Target, a MerR family transcriptional regulator from Scytonemataceae: MGKFMWKVAEFGELVGVSCSTLRRWEREKKLIPERTLGNQRIYTEEHLGIARNLKGGKVPSRVIKGRLKTLRL

Starting antibody Fv, with heavy (HC) and light (LC) chains each numbered sequentially: VH: EVQLVESGGGLVQPGGSLRLSCAASGFTLSIYLIHWVRQAPGKGLEWVAYIWAKNGFISYADSVKGRFTISADTSKNTAYLQMNSLRAEDTAVYYCARDKDPSGKYNEMAYWGQGTLVTVSS VL: DIQMTQSPSSLSASVGDRVTITCRASQSVLKGLAWYQQKPGKAPKLLIYSASSLQSGVPSRFSGSRSGTDFTLTISSLQPEDFATYYCQQAVVSPYTFGQGTKVEIK

A model of the two together, with the target as the first chain:
């Protein structure tokens, strides 16, 4: 796992939410991670901004961006 | 041997501009994150910006967004920090630093230049 | 932004002393914590990366540990060349913030 990419457990710890919360946010289409070829959830820096807003109870009106680039896996 | 050499520091008036250079040798600059970190006289370290030229990633500290621009010229193996609208609080020694491992998870700064002094004073 | 709080701001110690410096992150940084040594007029030098891994060429008297968001740099037996200022830095997400530093002085 390279720079700016986290598995579900790492991302949950980084945000301060459970893996169950992350899976629920995916089901609710509030935060949809990338997927590896092995179907593992991969979270990125863009997802981090979205997740922090969701944890704070805010409904994001836009994606918070310090930098944007589509990563290739 | 991995080496980074900063240049371009000097005395400038508030509102002025300077361009700093970070000349790299012993490695291909574009492969690694290259950071700028500054240190005001008698103060601690402050991260300023990075560029990862291979992947096109750039990030800035809030204190410099809109005023500073980081870039790289891969043909010269050199990174740059263009500093505009300079303020007294930008006075510092500016270091460039290379990331330890571009395939690693964390952004530790394993190699540093000697620094170049920027003084913003009327 | 993730705040990195170092303690103490300064300390006085004798050669041979065991020195402990702590750094607390305002939120989780996983294991993304680096320690640097800086001597006057010189660039910082990486000592510890990924919370507890020793950088190549750094003496084994330096060690790092993590407990949650609390990180510790330990110098097991202080040497004359270890009198310097030490910084922690969170290395997980930009901005890559540093602690305010800990100056280690001769007692």
């Amino acid at each position: 796992m390279g720079k700016f990419m986290w598995k579900v457990a790492e991302f949950g710890e980084l945000v301060g939410v459970s893996c169950s919360t992350l899976r629920r946010w995916e089901r609710e289409k509030k935060l949809i991670p990338e997927r590896t070829l092995g179907n593992q959830r991969i979270y990125t820096e863009e997802h981090l901004g979205i997740a922090r807003n969701l944890k704070g109870g805010k409904v994001p009106s836009r994606v918070i961006k310090g930098r944007l680039k589509t990563l290739r896996l | 041997e991995v080496q980074l050499v900063e240049s371009g520091g000097g005395l400038v008036q508030p509102g002025g501009s300077l361009r700093l250079s970070c000349a790299a040798s012993g490695f291909t600059l574009s492969i690694y994150l290259i950071h700028w970190v500054r240190q005001a006289p008698g103060k601690g370290l402050e991260w300023v910006a990075y560029i990862w030229a291979k992947n096109g990633f750039i990030s800035y500290a809030d204190s410099v967004k809109g005023r500073f621009t980081i870039s790289a010229d891969t043909s010269k193996n050199t990174a740059y920090l263009q500093m505009n609208s300079l303020r007294a609080e930008d006075t510092a020694v500016y270091y460039c630093a290379r990331d330890k491992d571009p395939s690693g998870k964390y952004n530790e700064m394993a190699y540093w230049g000697q620094g170049t002094l920027v003084t913003v004073s009327s | 932004d993730i705040q990195m709080t170092q303690s103490p701001s300064s300390l006085s110690a004798s050669v041979g002393d065991r020195v402990t410096i702590t750094c607390r992150a305002s939120q989780s940084v996983l294991k993304g914590l680096a320690w640097y040594q800086q001597k006057p007029g010189k660039a910082p030098k990486l000592l510890i990366y990924s919370a507890s891994s020793l950088q190549s060429g750094v003496p084994s008297r330096f060690s790092g540990s993590r407990s949650g968001t609390d990180f510790t740099l330990t110098i097991s037996s202080l040497q004359p060349e270890d009198f310097a200022t030490y910084y922690c830095q969170q290395a997980v997400v930009s901005p890559y913030t540093f602690g305010q530093g800990t100056k280690v002085e001769i007692k």

Nothing here is measured in a lab: the structures are predicted, and each effect is judged from the computed interface.

## Step 1: HC 103 and 106, LC 30

The substitutions HC Ser103 to Asn, HC Tyr106 to Arg and LC Leu30 to Tyr are predicted to weaken binding greatly. In the starting design, which remains the reference, HC Tyr106 hydrogen-bonds through its backbone to target Lys3, and LC Leu30 rests against target Glu10 and Glu13. The variant cannot be placed reliably, so its contacts offer no explanation.

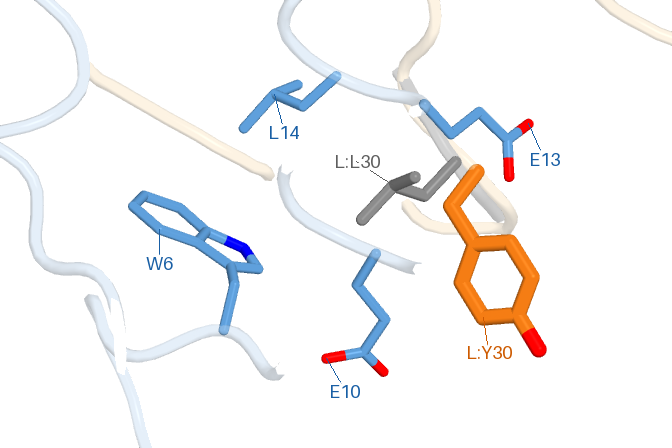
LC Leu30 (old, gray) to Tyr (new, orange), overlaid on the reference pose, with target Trp6, Glu10, Glu13 and Leu14 in blue. In every panel, a dashed line is a polar contact in that particular model; the text follows the consensus of the predictions, so the two can differ.

## Step 2: HC 50 and 99, LC 96

With HC Tyr50 to Leu, HC Asp99 to Glu and LC Tyr96 to Arg, the design underperforms in silico. HC Leu50 loses the tyrosine's packing on target Phe4, while LC Arg96 gains a salt bridge to target Glu45. HC Glu99 keeps the salt bridge to target Lys3, but the binder shifts, and that lysine trades the backbones of HC Asp101, Gly104 and Tyr106 for that of HC Pro102. Preserving a charge pair may not be enough when its surroundings move.

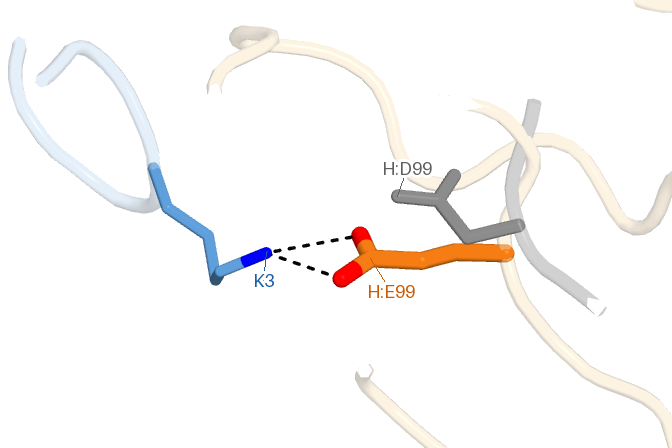
HC Asp99 to Glu, with target Lys3.

## Step 3: HC 33, LC 28 and 93

Combining HC Leu33 to Met, LC Ser28 to Gly and LC Val93 to Leu is predicted to boost binding, and this becomes the reference. HC Met33 still lies against target Lys3, and the larger LC Leu93 against hydrophobic target Trp6 and Leu48. LC Gly28 gives up serine's hydrogen bond to target Glu13, and HC Tyr50 leaves target Phe4.

In exchange, new hydrogen bonds involving backbone atoms link LC Gln27 to target Leu14, LC Leu30 to target Glu13 and HC Gly104 to target Lys3. Glycine may let its loop settle better, though no substitution can be credited alone.

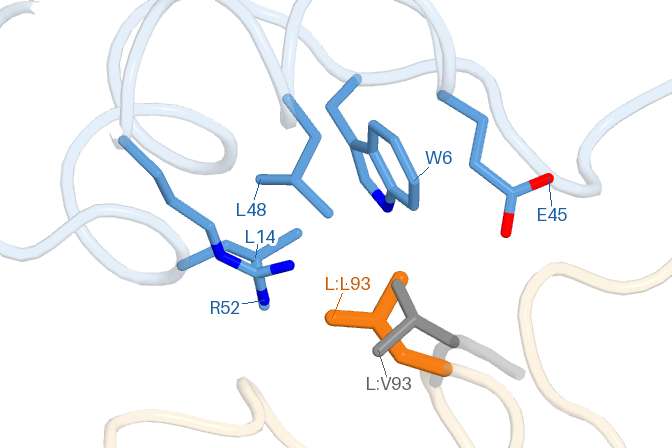
LC Val93 to Leu, with target Trp6, Leu14, Glu45, Leu48 and Arg52.

## Step 4: HC 57 and 104, LC 30

HC Phe57 to Val, HC Gly104 to Asp and LC Leu30 to Lys give a much poorer predicted binder. In the reference, HC Phe57 touches target Phe4, HC Gly104 bonds backbone to backbone with target Lys3, and LC Leu30 covers target Glu10, Glu13 and Leu14. Any of these could suffer, but the variant has no trustworthy pose to show which.

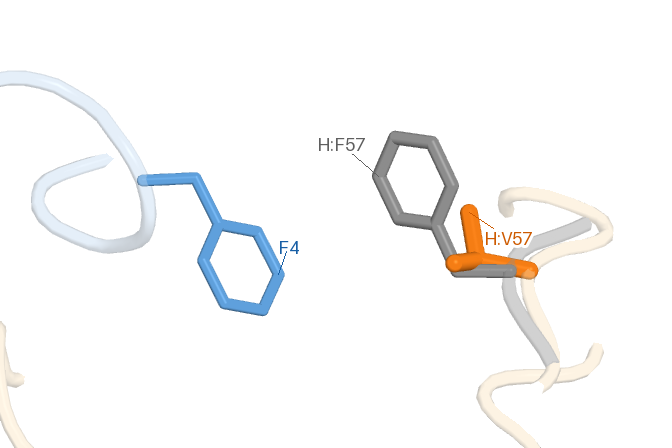
HC Phe57 to Val, overlaid on the reference pose, with target Phe4.

## Step 5: HC 107, LC 28 and 29

Changing HC Asn107 to His, LC Gly28 to Ser and LC Val29 to Ile is predicted to diminish binding sharply. LC Ser28 recovers its hydrogen bond to target Glu13, and LC Ile29 stays peripheral. However, the pose moves, and target Lys3 loses its contacts with HC residue 107, Met33, Asp99 and Asp101. The bulkier histidine plausibly disrupts the site holding this lysine.

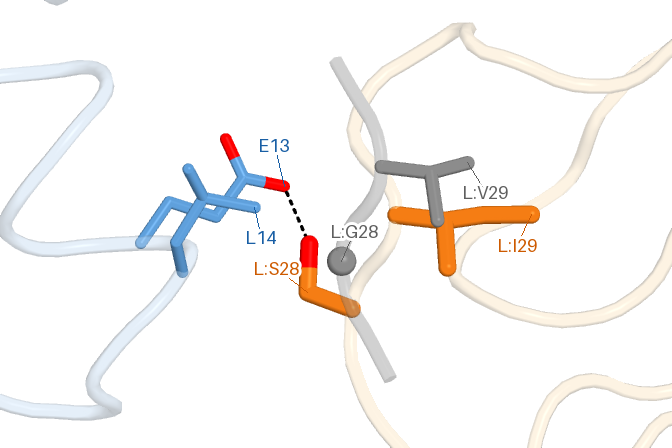
LC Gly28 to Ser and Val29 to Ile, with target Glu13 and Leu14.

## Step 6: HC 102

On its own, HC Pro102 to Lys underperforms in silico. Either residue only grazes target Lys3, yet its neighbors lose hydrogen bonds: HC Asp101 and Gly104 to target Lys3, and HC Lys105 to target Met5. The effect looks indirect, perhaps through altered loop shape or added positive charge near the target lysine.

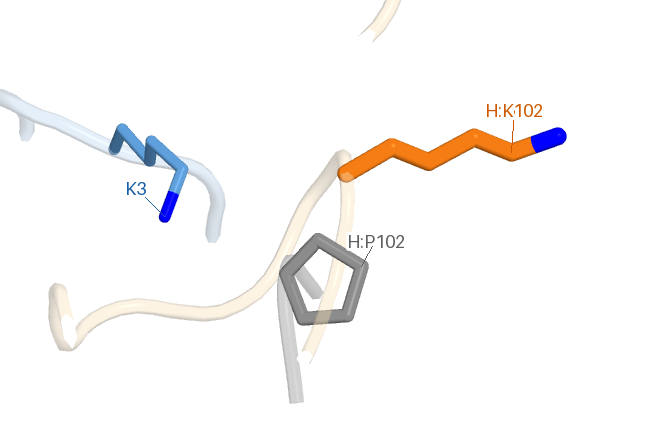
HC Pro102 to Lys, with target Lys3.

## Step 7: HC 105, LC 28 and 29

The variant with HC Lys105 to Arg, LC Gly28 to Asn and LC Val29 to Phe is a far poorer predicted binder. Arginine preserves lysine's bonds to target Glu10 and the Met5 backbone. LC Asn28 now presses on target Glu13, while LC Leu30 loses its backbone bond to that residue and LC Val92 leaves target Leu14. This pattern suggests that extra bulk in the LC loop is the problem.

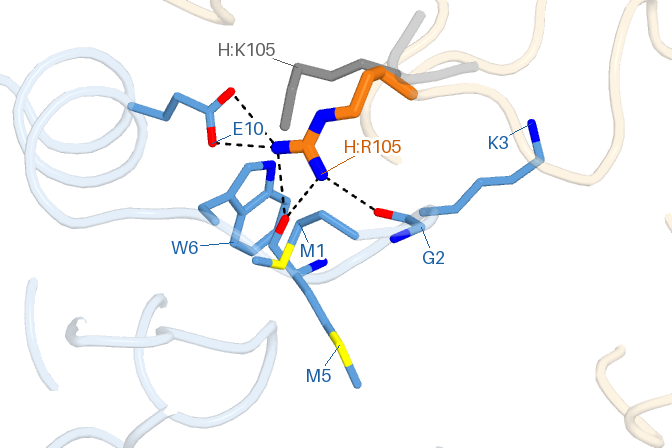
HC Lys105 to Arg, with target Met1, Lys3, Met5 and Glu10.

## Step 8: HC 55, 102 and 106

HC Asn55 to Arg, HC Pro102 to Glu and HC Tyr106 to Phe leave predicted binding about level, and the reference stays. HC Arg55 merely brushes target Leu73. HC Phe106 keeps the backbone bond to target Lys3, so the hydroxyl seems dispensable. HC Gly104 loses its backbone pairing with that lysine, as in step 6, hinting that charge mattered there more than the loss of proline.

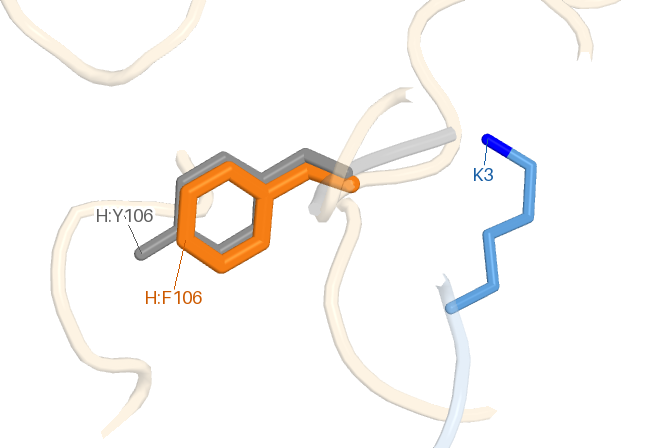
HC Tyr106 to Phe, with target Lys3.

## Step 9: HC 105

HC Lys105 to Ser performs much like the reference in silico and is not kept. The salt bridge to target Glu10 and the bond to the target Met5 backbone give way to a hydrogen bond with the target Met1 backbone. Either the new bond compensates, or the salt bridge contributes little, as is common on protein surfaces.

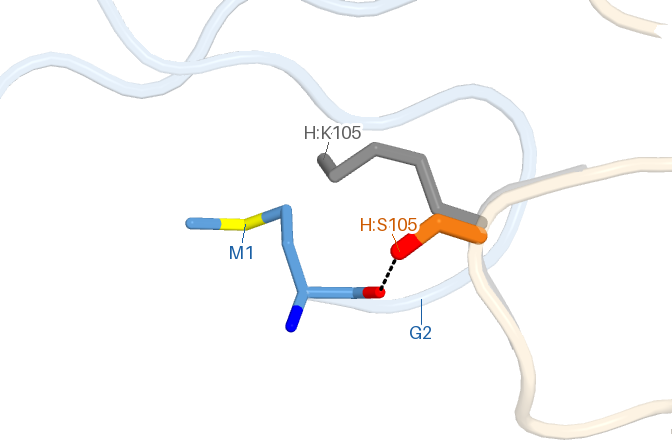
HC Lys105 to Ser, with the reference overlaid on the new pose, near target Met1 and Gly2.

## Step 10: HC 55 and 105

Together, HC Asn55 to Lys and HC Lys105 to His are predicted to strengthen binding, and both join the reference. HC residue 55 makes no lasting contact before or after. HC His105 replaces lysine's contacts with hydrogen bonds to target Glu10 and the Met1 and Gly2 backbone, and it also packs against target Met1 and Glu10. A ring that both packs and hydrogen-bonds is the likelier source of the gain, although it is not tested alone.

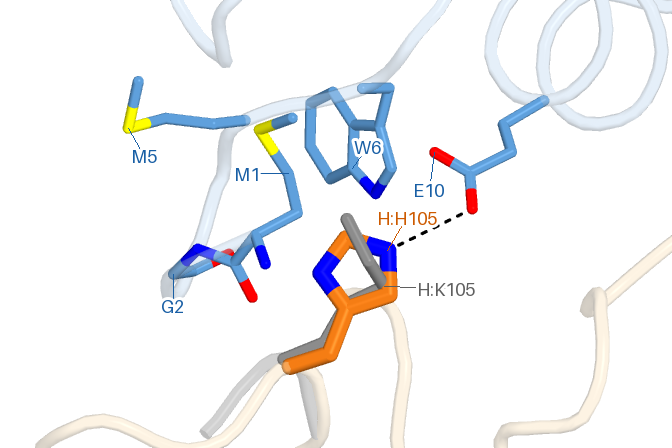
HC Lys105 to His, with the earlier binder overlaid on the new pose, near target Met1, Gly2 and Glu10.

## Step 11: HC 56 and 107, LC 28

A design carrying HC Gly56 to Val, HC Asn107 to Asp and LC Gly28 to Tyr badly underperforms in silico. HC Asn107 hydrogen-bonds to target Lys3 in the reference, so an acid might seem a natural fit. But two glycines with little target contact also gain bulky side chains, and without a dependable pose the cause stays open.

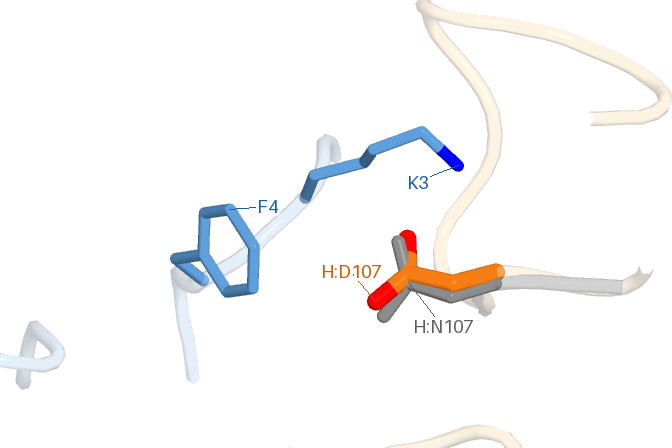
HC Asn107 to Asp, overlaid on the reference pose, with target Lys3 and Phe4.

## Step 12: HC 56 and 58, LC 29

HC Gly56 to Gln, HC Ile58 to Trp and LC Val29 to Asn are predicted to weaken binding severely. HC Trp58 adds packing on target Arg67 and Leu68, HC Tyr50 returns to target Phe4, and the other new side chains hardly reach the target. These contacts do not explain the result: a larger interface is not necessarily a better one.

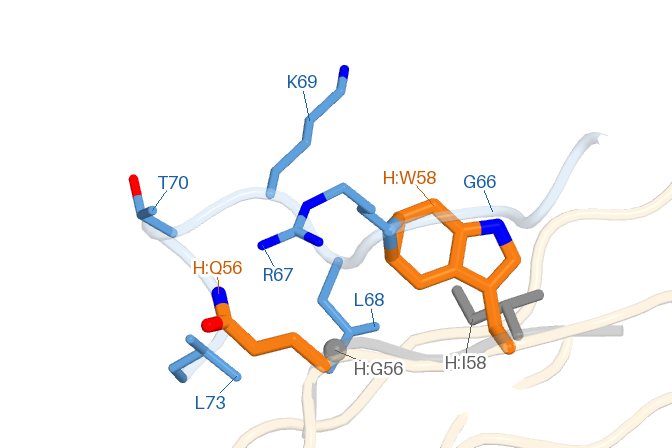
HC Ile58 to Trp and Gly56 to Gln, with target Arg67, Leu68 and their neighbors.

## Step 13: HC 56 and 57, LC 28

Introducing HC Gly56 to Asp, HC Phe57 to Tyr and LC Gly28 to Glu yields a much poorer predicted binder. HC Asp56 stays off the target, and HC Tyr57 still meets target Phe4. LC Glu28, however, puts a negative charge beside target Glu13. Repulsion probably explains why LC Arg66 and Leu30 lose their bonds to that glutamate, and LC Gln27 its bond to target Leu14.

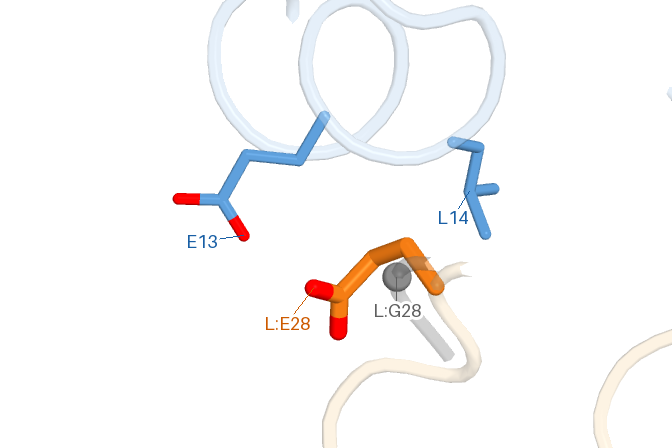
LC Gly28 to Glu, with target Glu13 and Leu14.

## Step 14: HC 104 and 106, LC 96

With HC Gly104 to Ser, HC Tyr106 to Ala and LC Tyr96 to Phe, predicted binding is greatly diminished. Both HC positions still bond to target Lys3 through their backbones, but the pairing of HC residue 104 with the target's backbone goes, as does the bond from HC His105 to target Met1. LC residue 96 loses its faint touch on target Phe4. New packing elsewhere does not compensate, possibly because the HC loop relies on the glycine or the aromatic ring for its shape.

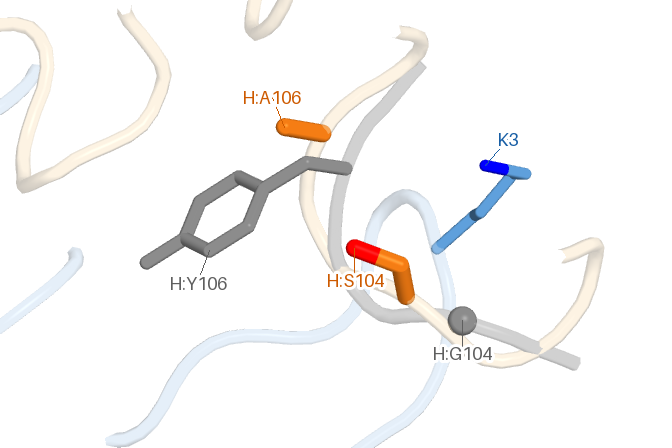
HC Gly104 to Ser and Tyr106 to Ala, with target Lys3.

## Step 15: HC 53, LC 30

The pair HC Ala53 to Asp and LC Leu30 to Phe underperforms by a wide margin in silico. HC residue 53 has no stable contact either way. LC Phe30 still meets target Glu10 and Glu13, but lacks leucine's packing on target Leu14 and backbone bond to target Glu13. The binder shifts and LC Arg66 loses its salt bridge, suggesting that the rigid ring fits this helix poorly.

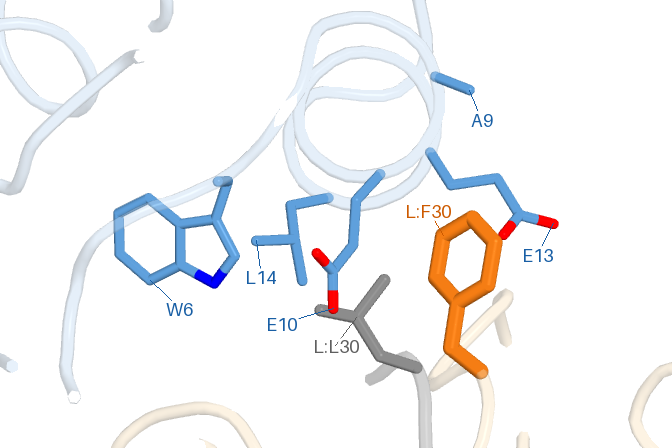
LC Leu30 to Phe, with target Trp6, Ala9, Glu10, Glu13 and Leu14.

## Step 16: HC 57

HC Phe57 to Arg outperforms the reference in silico and is carried forward. Arginine retains the packing against target Phe4 and adds a salt bridge to target Glu45. The gain belongs to this single substitution, probably because a long side chain with a flat, positive tip suits both an aromatic ring and a nearby acid.

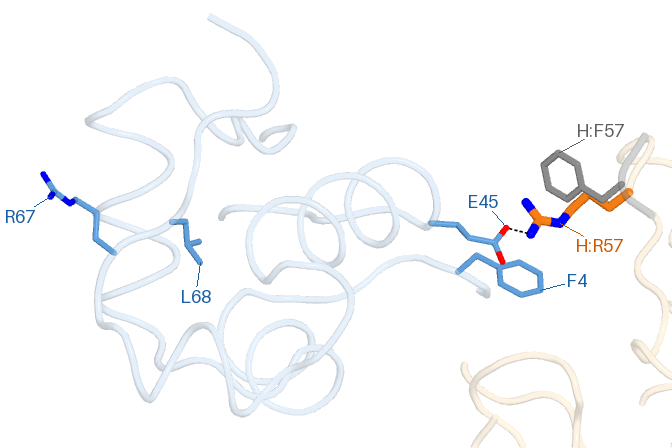
HC Phe57 to Arg, with target Phe4, Glu45, Arg67 and Leu68.

## Step 17: HC 99, LC 29

HC Asp99 to Asn with LC Val29 to Tyr is predicted to diminish binding steeply. In the reference, HC Asp99 forms a salt bridge with target Lys3, and the LC Val29 backbone bonds to target Glu13. Neutral asparagine cannot supply that charge, and tyrosine may crowd its loop, but no reliable pose emerges to support either idea.

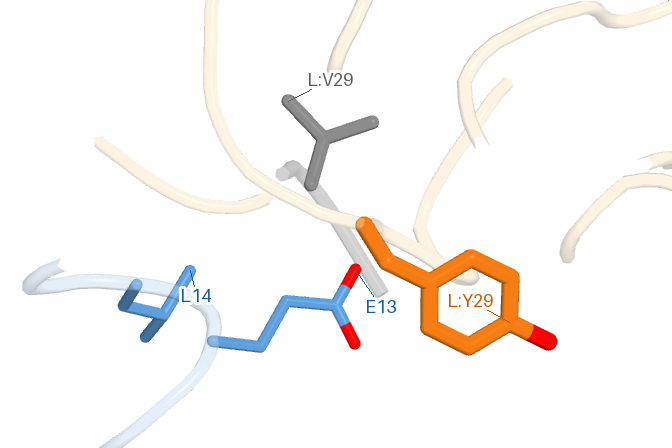
LC Val29 to Tyr, overlaid on the reference pose, with target Glu13 and Leu14.

## What this target wants

The best design is the reference from step 16, a far better predicted binder than the start. It carries HC Leu33 to Met, Asn55 to Lys, Phe57 to Arg and Lys105 to His, plus LC Ser28 to Gly and Val93 to Leu.

Its sequence: VH: EVQLVESGGGLVQPGGSLRLSCAASGFTLSIYMIHWVRQAPGKGLEWVAYIWAKKGRISYADSVKGRFTISADTSKNTAYLQMNSLRAEDTAVYYCARDKDPSGHYNEMAYWGQGTLVTVSS VL: DIQMTQSPSSLSASVGDRVTITCRASQGVLKGLAWYQQKPGKAPKLLIYSASSLQSGVPSRFSGSRSGTDFTLTISSLQPEDFATYYCQQAVLSPYTFGQGTKVEIK

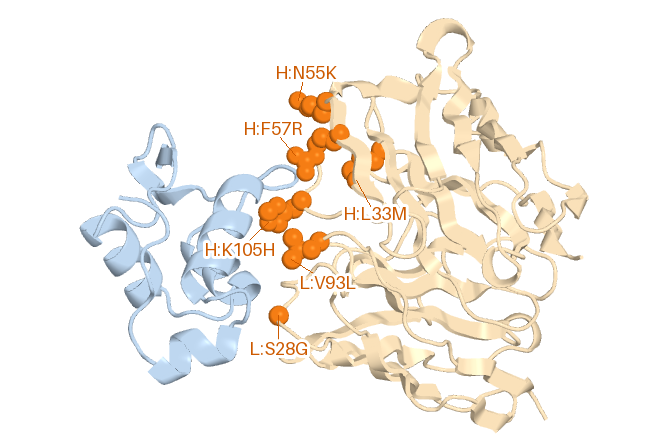
The final complex, with the target pale blue, the binder pale orange and side chains that differ from the start as orange spheres.

The predictions favor a binder that surrounds target Lys3 with an acid at HC 99, an amide at HC 107 and the backbone of HC 101, 104 and 106, while HC Met33 and Trp52 pack against target Lys3 and Phe4. Nearby, they favor side chains that combine packing with polar bonds: arginine at HC 57 for target Phe4 and Glu45, and probably histidine at HC 105 for target Met1, Gly2 and Glu10.

On the LC, they favor aliphatic residues at 30, 92 and 93 against the surface around target Trp6, Leu14 and Leu48, glycine at 28, and arginine at 66 to pair with target Glu13. They disfavor lysine at HC 102. Less certainly, since these substitutions come in groups, they also disfavor added bulk at LC 28 to 30, an acid beside target Glu13, and replacement of HC Gly56, Asp99, Gly104 or Asn107.